Side-chain choices for a minibinder against a cupin type-2 domain-containing protein

The chemical problem with this site on the cupin type-2 domain-containing protein is that it mixes greasy and polar groups across strands, loops and a helical stretch. Covering a hydrophobic side chain is generally favorable, but covering its polar neighbors strips away water that has to be replaced with hydrogen bonds.

Here is the target: MPKVSKETASQVQEFGPVTDRREEMSGYSVEFVSFGADADLDGPLQSLPGGACQCPHWGYVIAGRMRAVLGDQEEVYQAGDAFYLPPGHRPYVDAGTELLQFSPTDELARTEQAIAEWMSRQQGATA

Here is the starting minibinder, 80 residues long: SKASKERIFKRIVRMVAIMGFPNSEQEYNDAIEFIERMIKEAESEEDREFIRQFLKMFKRMKKNYLKRKARESKGGGSNQ

Predicted structure:
């Protein structure tokens, strides 16, 4: 029976003040995301040409605070809250926040494929 | 190798999936620094050259972003 923690996740990437720690478990991608600074995260799928959907996230706020806007709706999540972030949301995350989130691997792969296709077009247009 | 190029590309795609496309000067700087670190860690010149293509792309995107923001700022405050 598998488990993962922040310290044992096999896929670690640091993007400036944001660190993503990921492990694949039984059809889900499990992520621990740490924010060293305030972040206004524009959902990656909202800005993709062709309307690729943002991967849904189910999660838990380990520490800190996150505010999310969806259309004219707004919700604040703090340490101890479980959450669901549907496509189209825009999160604003406070410095010091740590999130645990789960995404179906198939949905995440589809999202990443859409990003990959967009990036390939950009390289072709530049050439 | 084919496997290392695939791994490199997936890491960059994952950055965009997590952070979104950069939408501030700081976010562009963070993305560029991540890609520069990938170049430093690469073990072959073939891999470094592959990663440099993405570095060039993100630097061009940053340049275009900054030009656009400079026009917006001048339009808002330059008449005074």
């Amino acid at each position: 029976m598998p488990k993962v923690s922040k310290e044992t996740a096999s896929q670690v990437q640091e993007f400036g003040p944001v660190t993503d720690r990921r492990e694949e478990m039984s059809g889900y991608s499990v992520e621990f995301v740490s924010f060293g600074a305030d972040a206004d995260l524009d959902g990656p799928l909202q800005s993709l040409p062709g309307g690729a959907c943002q991967c849904p996230h189910w999660g838990y706020v380990i520490a800190g605070r996150m505010r999310a806007v969806l259309g004219d709706q707004e919700e604040v999540y703090q340490a101890g809250d479980a959450f669901y972030l549907p496509p189209g949301h825009r999160p604003y995350v406070d410095a010091g926040t740590e999130l645990l989130q789960f995404s179906p691997t198939d949905e995440l792969a589809r999202t990443e494929q859409a990003i990959a296709e967009w990036m390939s077009r950009q390289q072709g247009a530049t050439a | 190798s084919k496997a290392s190029k695939e791994r490199i590309f997936k890491r960059i795609v994952r950055m965009v999936a997590i952070m979104g496309f950069p939408n501030s000067e700081q976010e562009y700087n963070d993305a560029i620094e991540f890609i520069e670190r990938m170049i430093k860690e690469a073990e072959s010149e073939e891999d470094r050259e592959f990663i440099r293509q993405f570095l060039k792309m993100f630097k061009r995107m940053k340049k275009n972003y900054l030009k656009r923001k400079a026009r917006e700022s001048k339009g808002g405050g330059s008449n005074q």

All structures and binding changes below come from a computational model assessing predicted interfaces, and none is measured. Substitutions are always in the binder, and each variant is compared with the working design, meaning the best so far. Initially that is the starting sequence, which the model cannot place confidently on the target.

The first variant changes a residue in each helix: p.Met15Val, p.Phe34Met and p.Met57Tyr. The original residues have no reliable contacts to describe. With these substitutions, the binder is predicted to bind less avidly. Its placement remains uncertain, so contacts cannot explain the decline, and the starting sequence stays.

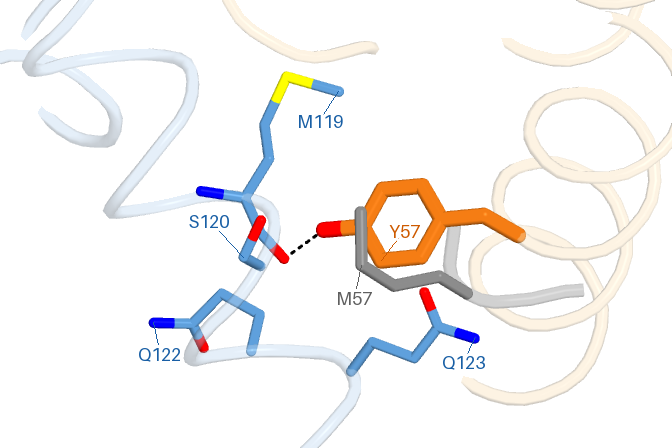
Binder p.Met57Tyr near target Met119, Gln122 and Gln123, with the old side chain gray, the new one orange and target residues blue. Here and below, any dashes link polar atoms that lie close in one sampled model; a bond that most other predictions lack is treated as absent in the text.

Next come p.Gln53Lys and p.Phe54His, neighbors in helix 3, again with no established contacts beforehand. This variant is predicted to bind more tightly than the working design. It takes up a defined position, with binder His54 hydrogen bonding to target Gln123 and binder Lys53 just grazing that residue. Histidine offers ring nitrogens that phenylalanine lacks, a plausible advantage beside an amide, although this comparison cannot divide the credit. Both substitutions are carried forward.

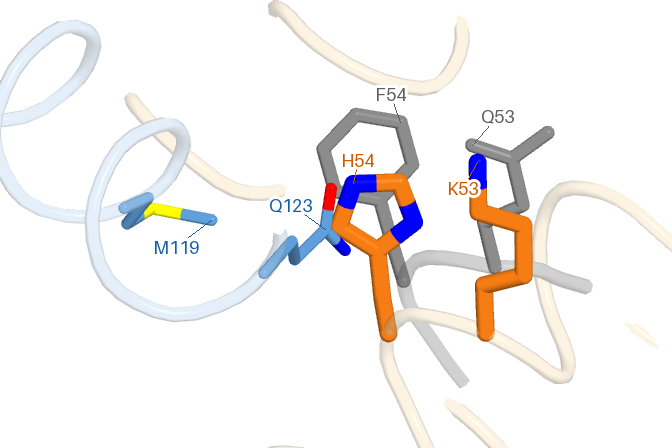
Binder p.Phe54His and p.Gln53Lys with target Met119 and Gln123.

Now take p.Arg14Tyr in helix 1. The arginine forms a salt bridge with target Asp20, hydrogen bonds to the backbone of target Gln11 and Asp20, and lies against target Gln11, Gln13, Phe15 and the similarly charged Arg22. The mutant is expected to bind far less avidly, and it is dropped. It no longer docks convincingly. Presumably, relieving repulsion from target Arg22 cannot repay the loss of the salt bridge and hydrogen bonds.

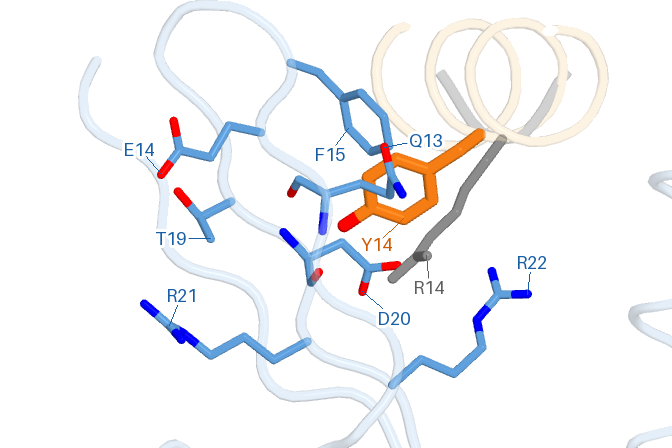
Binder p.Arg14Tyr with target Gln13, Phe15, Asp20 and Arg22.

Another variant combines p.Arg14Pro, p.Met57Gln and p.Phe58Val. The arginine has the contacts just described, binder Met57 rests on target Met119, Gln122 and Gln123, and binder Phe58 brushes target Met119. With this set, predicted binding is much weaker, and no dependable complex emerges. Proline removes the charge and tends to break helices, which could be enough, but the other substitutions may contribute. None is kept.

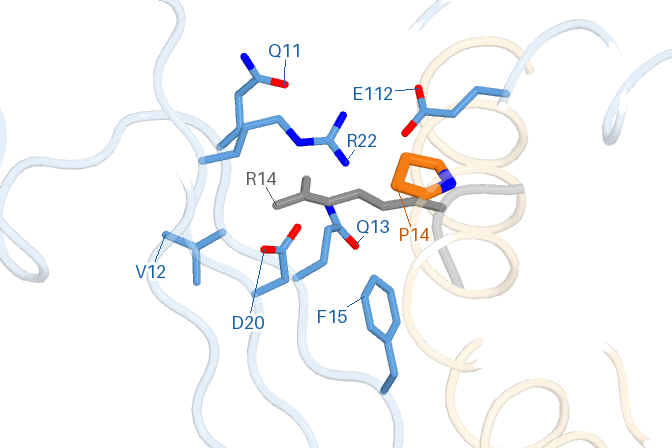
Binder p.Arg14Pro with target Gln11, Gln13, Asp20 and Arg22.

Pairing p.Arg14Tyr with p.Phe58Val replaces the same salt-bridging arginine and the phenylalanine at the edge of target Met119. This variant is modelled as binding far less tightly, again without a settled position, and is discarded. The tyrosine alone already gives a large drop, so we learn little about the valine.

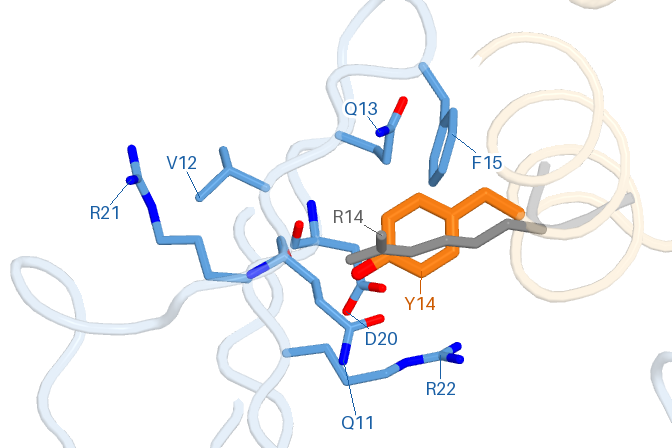
Binder p.Arg14Tyr with target Gln11, Phe15, Asp20 and Arg22.

Further along helix 1, p.Ala17Lys replaces a small residue lying against target Glu112. The mutant should, by prediction, bind far less avidly than the working design. The model finds no convincing placement for it. Lysine beside glutamate looks attractive on paper, but a likely explanation is that a space suited to a methyl group cannot take a long charged chain. Alanine stays.

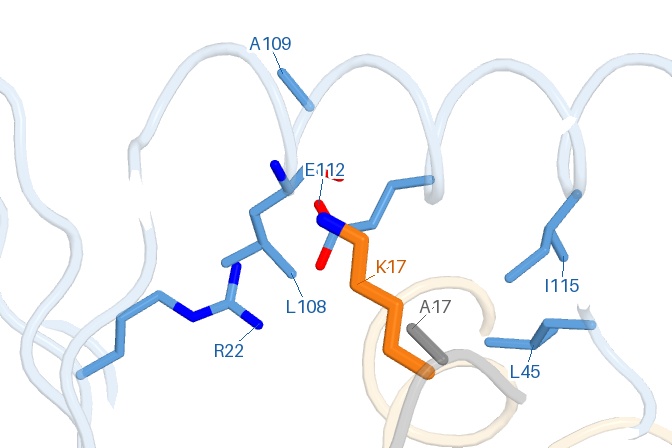
Binder p.Ala17Lys with target Arg22, Leu45, Glu112 and Ile115.

Consider p.Ile18Trp, p.Met19Tyr and p.Met57Ala together. Binder Ile18 sits on target Phe15 and Asp20, binder Met19 skims target Leu41, and binder Met57 covers target Met119, Gln122 and Gln123. With these changes, the binder is expected to bind much less avidly, and its position becomes uncertain. Larger rings may crowd one part of the interface while alanine leaves a gap in another. The set is dropped without separating those effects.

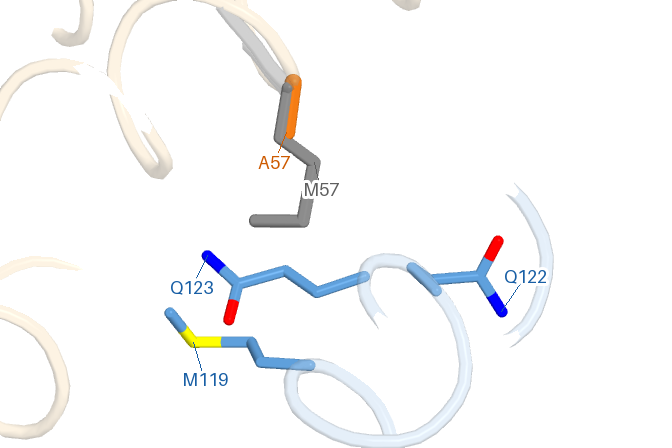
Binder p.Met57Ala with target Met119, Gln122 and Gln123.

In helix 2, p.Asp30Tyr replaces an aspartate that has no consistent contact with the target. This variant is computed to bind more tightly and becomes the working design. The tyrosine lies against target Gly16, Pro17 and Leu41. Elsewhere, the backbone of binder Arg11 gains a hydrogen bond to target Gln13, and binder Phe21 meets target Pro49. A broad ring probably suits this fairly nonpolar loop surface better than a short, strongly hydrated carboxylate.

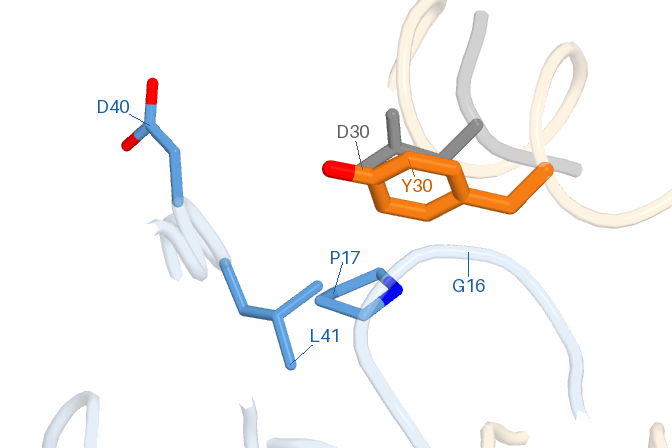
Binder p.Asp30Tyr with target Gly16, Pro17, Asp40 and Leu41.

The next set is p.Ser4Arg, p.Phe21Val and p.Glu27Lys. Neither the serine nor the glutamate contacts the target steadily. Binder Phe21, in a loop, makes a backbone-to-backbone hydrogen bond with target Ser47 and leans on target Leu48, Pro49 and Trp118. The mutant is expected to bind more avidly, and all three substitutions are kept.

Binder Lys27 now touches target Leu41 and hydrogen bonds to the backbone of target Asp42 and Pro44. Binder Val21 pairs its backbone with that of target Gln46 and touches target Leu48 and Trp118, while binder Arg4 finds no regular partner. Hydrogen bonds also appear from binder Tyr30 to the target Asp40 backbone and, once again, from binder His54 to target Gln123. Lysine plausibly suits this acidic loop and its carbonyls better than glutamate, but its share of the gain is not isolated.

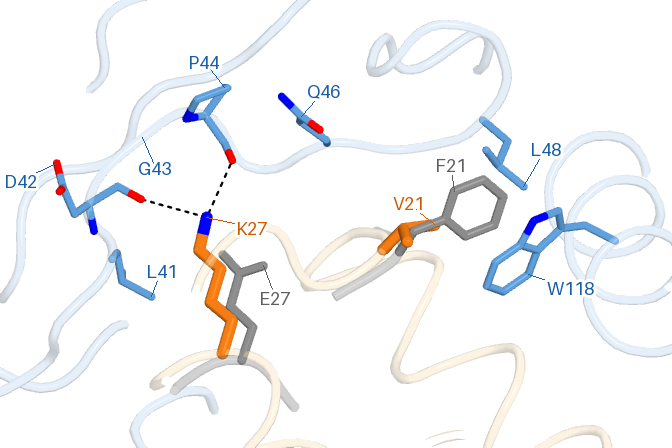
Binder p.Phe21Val and p.Glu27Lys with target Leu41, Asp42, Pro44, Gln46 and Trp118.

The substitution p.His54Phe restores the original residue where histidine hydrogen bonds to target Gln123. With it, the binder may well bind less avidly, according to the model. Phenylalanine rests against target Met119 and Gln123 but cannot make that bond, which suggests that polarity matters here. More distant contacts change too: binder Lys27 trades its loop contacts for a bond to the target Asp40 backbone, and binder Phe34 meets target Gln13. Histidine is retained.

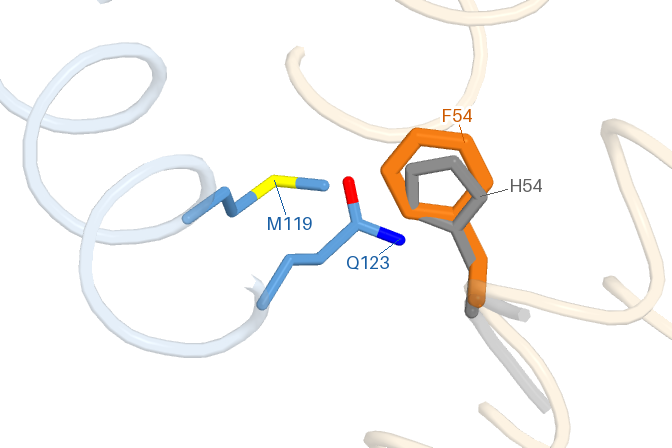
Binder p.His54Phe with target Met119 and Gln123.

Then there is p.Lys27Tyr, replacing the lysine that touches target Leu41 and bonds to the backbone of target Asp42 and Pro44. This variant is predicted to bind less tightly, so lysine stays. The tyrosine contacts target Leu41 and Pro44 and bonds to the target Asp40 backbone, while binder Tyr30 loses its own bond there. Contacts of binder Arg11 and Val21 also rearrange. The tyrosines may be competing for a partner, whereas lysine reaches another part of the loop.

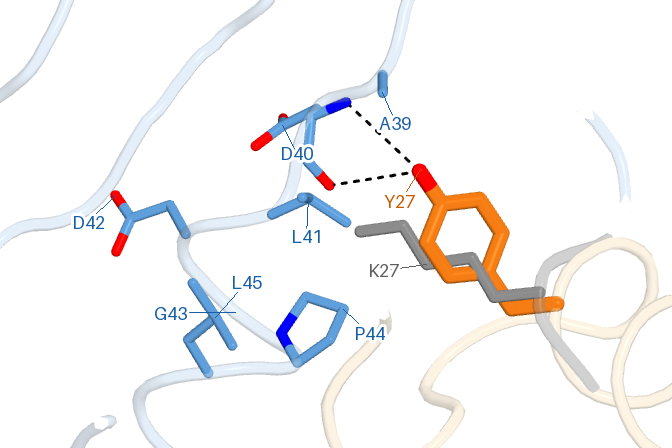
Binder p.Lys27Tyr with target Asp40, Leu41, Asp42 and Pro44.

Back in helix 1, p.Val16Gln changes a residue nestled against target Ile115. The mutant is expected to bind far less avidly and is set aside. The binder adopts a different pose, with the glutamine hydrogen bonding to target Trp58 and touching target Tyr84. I would read those contacts as a sign of displacement, since a longer, polar side chain probably fits poorly against the isoleucine.

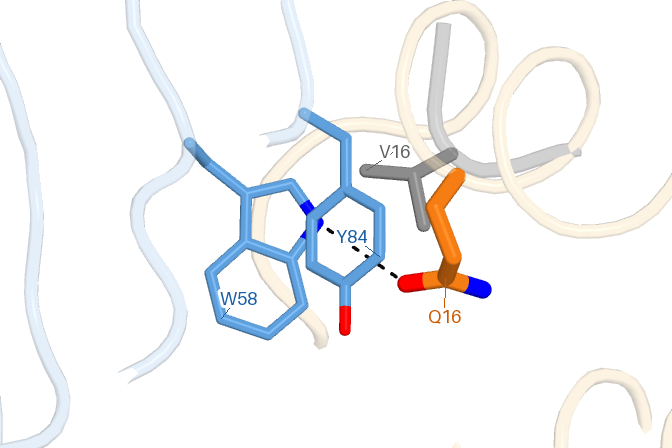
Binder p.Val16Gln with target Trp58 and Tyr84.

In the same helix, p.Phe9Val replaces a ring lying against target Ala116 and Met119. With valine, the binder is predicted to bind more avidly, and the substitution is carried forward. The smaller side chain only grazes those residues, so the contacts do not explain the gain. Less bulk might let the neighboring surfaces settle together, but that is a guess.

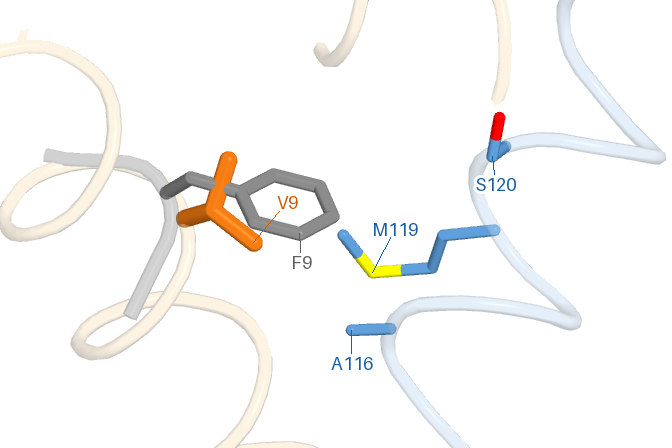
Binder p.Phe9Val with target Ala116, Met119 and Ser120.

Now combine p.Gly20Leu, p.Asn23Asp and p.Tyr30Asn. The glycine pairs its backbone with that of target Gln46, and the asparagine skims target Asp42, Gly43, Pro44 and Gln46. The tyrosine covers target Gly16, Pro17 and Leu41 and bonds to the target Asp40 backbone. This variant is computed to bind far less tightly, has no reliable placement, and is dropped. Restricting the binder loop, adding negative charge near an aspartate and removing the ring could each contribute.

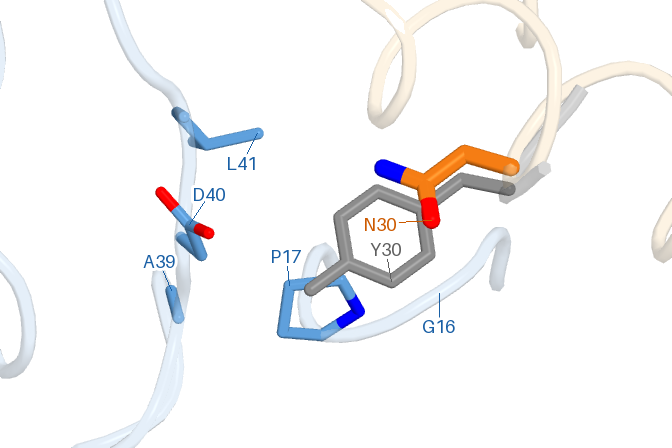
Binder p.Tyr30Asn with target Gly16, Pro17, Asp40 and Leu41.

The pair p.Ile18Leu and p.Val21Phe alters the isoleucine on target Phe15 and Asp20, and the valine that now touches target Pro49 and Trp118 while bonding through its backbone to target Gln46. The mutant is expected to bind much less avidly. The pose shifts: leucine keeps the old partners and adds target Val33, and phenylalanine meets target Pro44 and Trp118. Binder Arg14 gains contact with target Phe15, but binder Arg11 loses its bond to target Gln13, and binder Lys27 loses target Leu41 and Asp42. Both replacements are hydrophobic, so shape is the likelier trouble. Neither is kept.

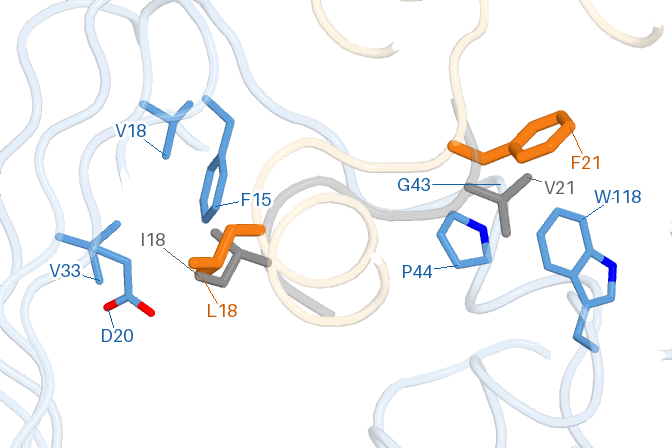
Binder p.Ile18Leu and p.Val21Phe with target Phe15, Asp20, Val33, Pro44 and Trp118.

In helix 3, p.Asn64Glu changes a residue with no persistent target contact. With this substitution, predicted binding is about as before. The glutamate finds no partner either, probably because the position lies outside the interface, and the working design is unchanged.

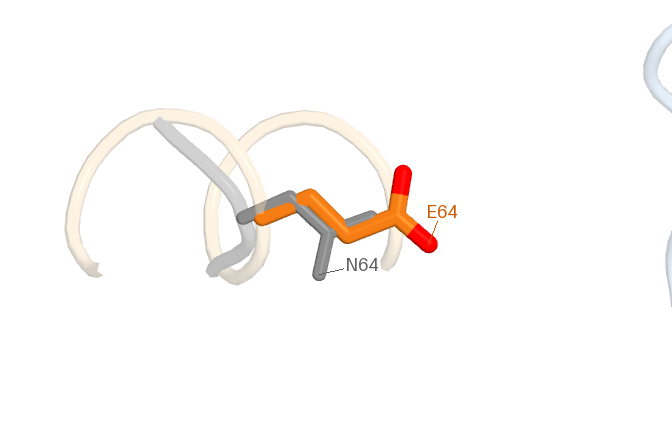
Binder p.Asn64Glu, with no target residue near enough to draw.

Take p.Arg11His with p.Lys53Ile. The arginine's backbone hydrogen bonds to target Gln13, while the lysine lightly touches target Gln123. This variant is predicted to bind far less tightly and is not adopted. Neither new residue holds a contact, the binder shifts, and binder Arg14 loses its bond to the target Gln11 backbone and its packing against target Gln11 and Gln13. Histidine has the same backbone groups as arginine, so any effect it has is probably indirect, and the isoleucine may share the blame.

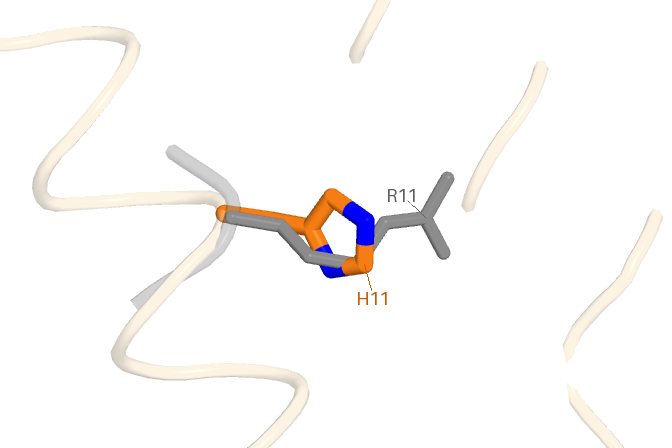
Binder p.Arg11His, with no target residue near enough to draw.

The best design overall carries p.Ser4Arg, p.Phe9Val, p.Phe21Val, p.Glu27Lys, p.Asp30Tyr, p.Gln53Lys and p.Phe54His. It has a confidently modelled interface and is predicted to bind far better than the starting sequence.

Its sequence is: SKARKERIVKRIVRMVAIMGVPNSEQKYNYAIEFIERMIKEAESEEDREFIRKHLKMFKRMKKNYLKRKARESKGGGSNQ

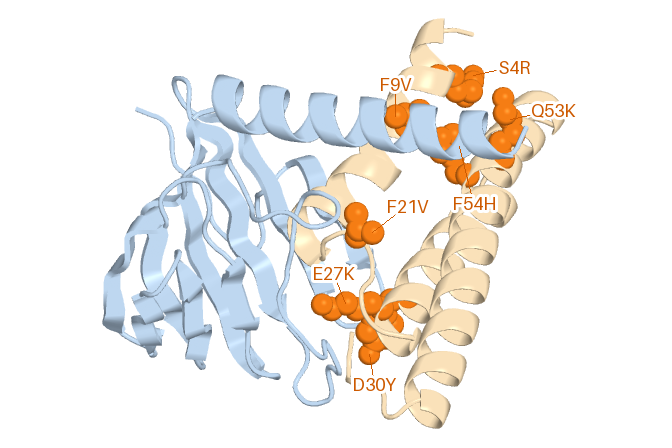
The whole final complex, with the target pale blue, the binder pale orange and side chains that differ from the start as orange spheres.

For your own design, the predictions favor engaging the target's strands, loops and helical stretch together. At the strands, they favor binder Arg14 for its salt bridge to target Asp20 and its bonds to the target backbone, with hydrophobic binder Met15, Ile18, Met19 and Phe34 around target Phe15. At the loops, they favor an aromatic ring like binder Tyr30 over target Pro17 and Leu41, and a flexible, positive donor like binder Lys27. Compact binder Gly20 and Val21 pair with the backbone of target Gln46.

Along the helical stretch, the favored design puts small nonpolar residues at binder positions 9, 13, 16 and 17, methionine at 57 against target Met119, and a hydrogen-bonding ring at 54 beside target Gln123. The single substitutions argue against tyrosine at binder position 14 or 27, long polar or charged chains at 16 and 17, and phenylalanine at 54. Reshaping binder positions 18 to 21, or changing 11 and 53 together, also looks risky, though those predictions come only from combined substitutions.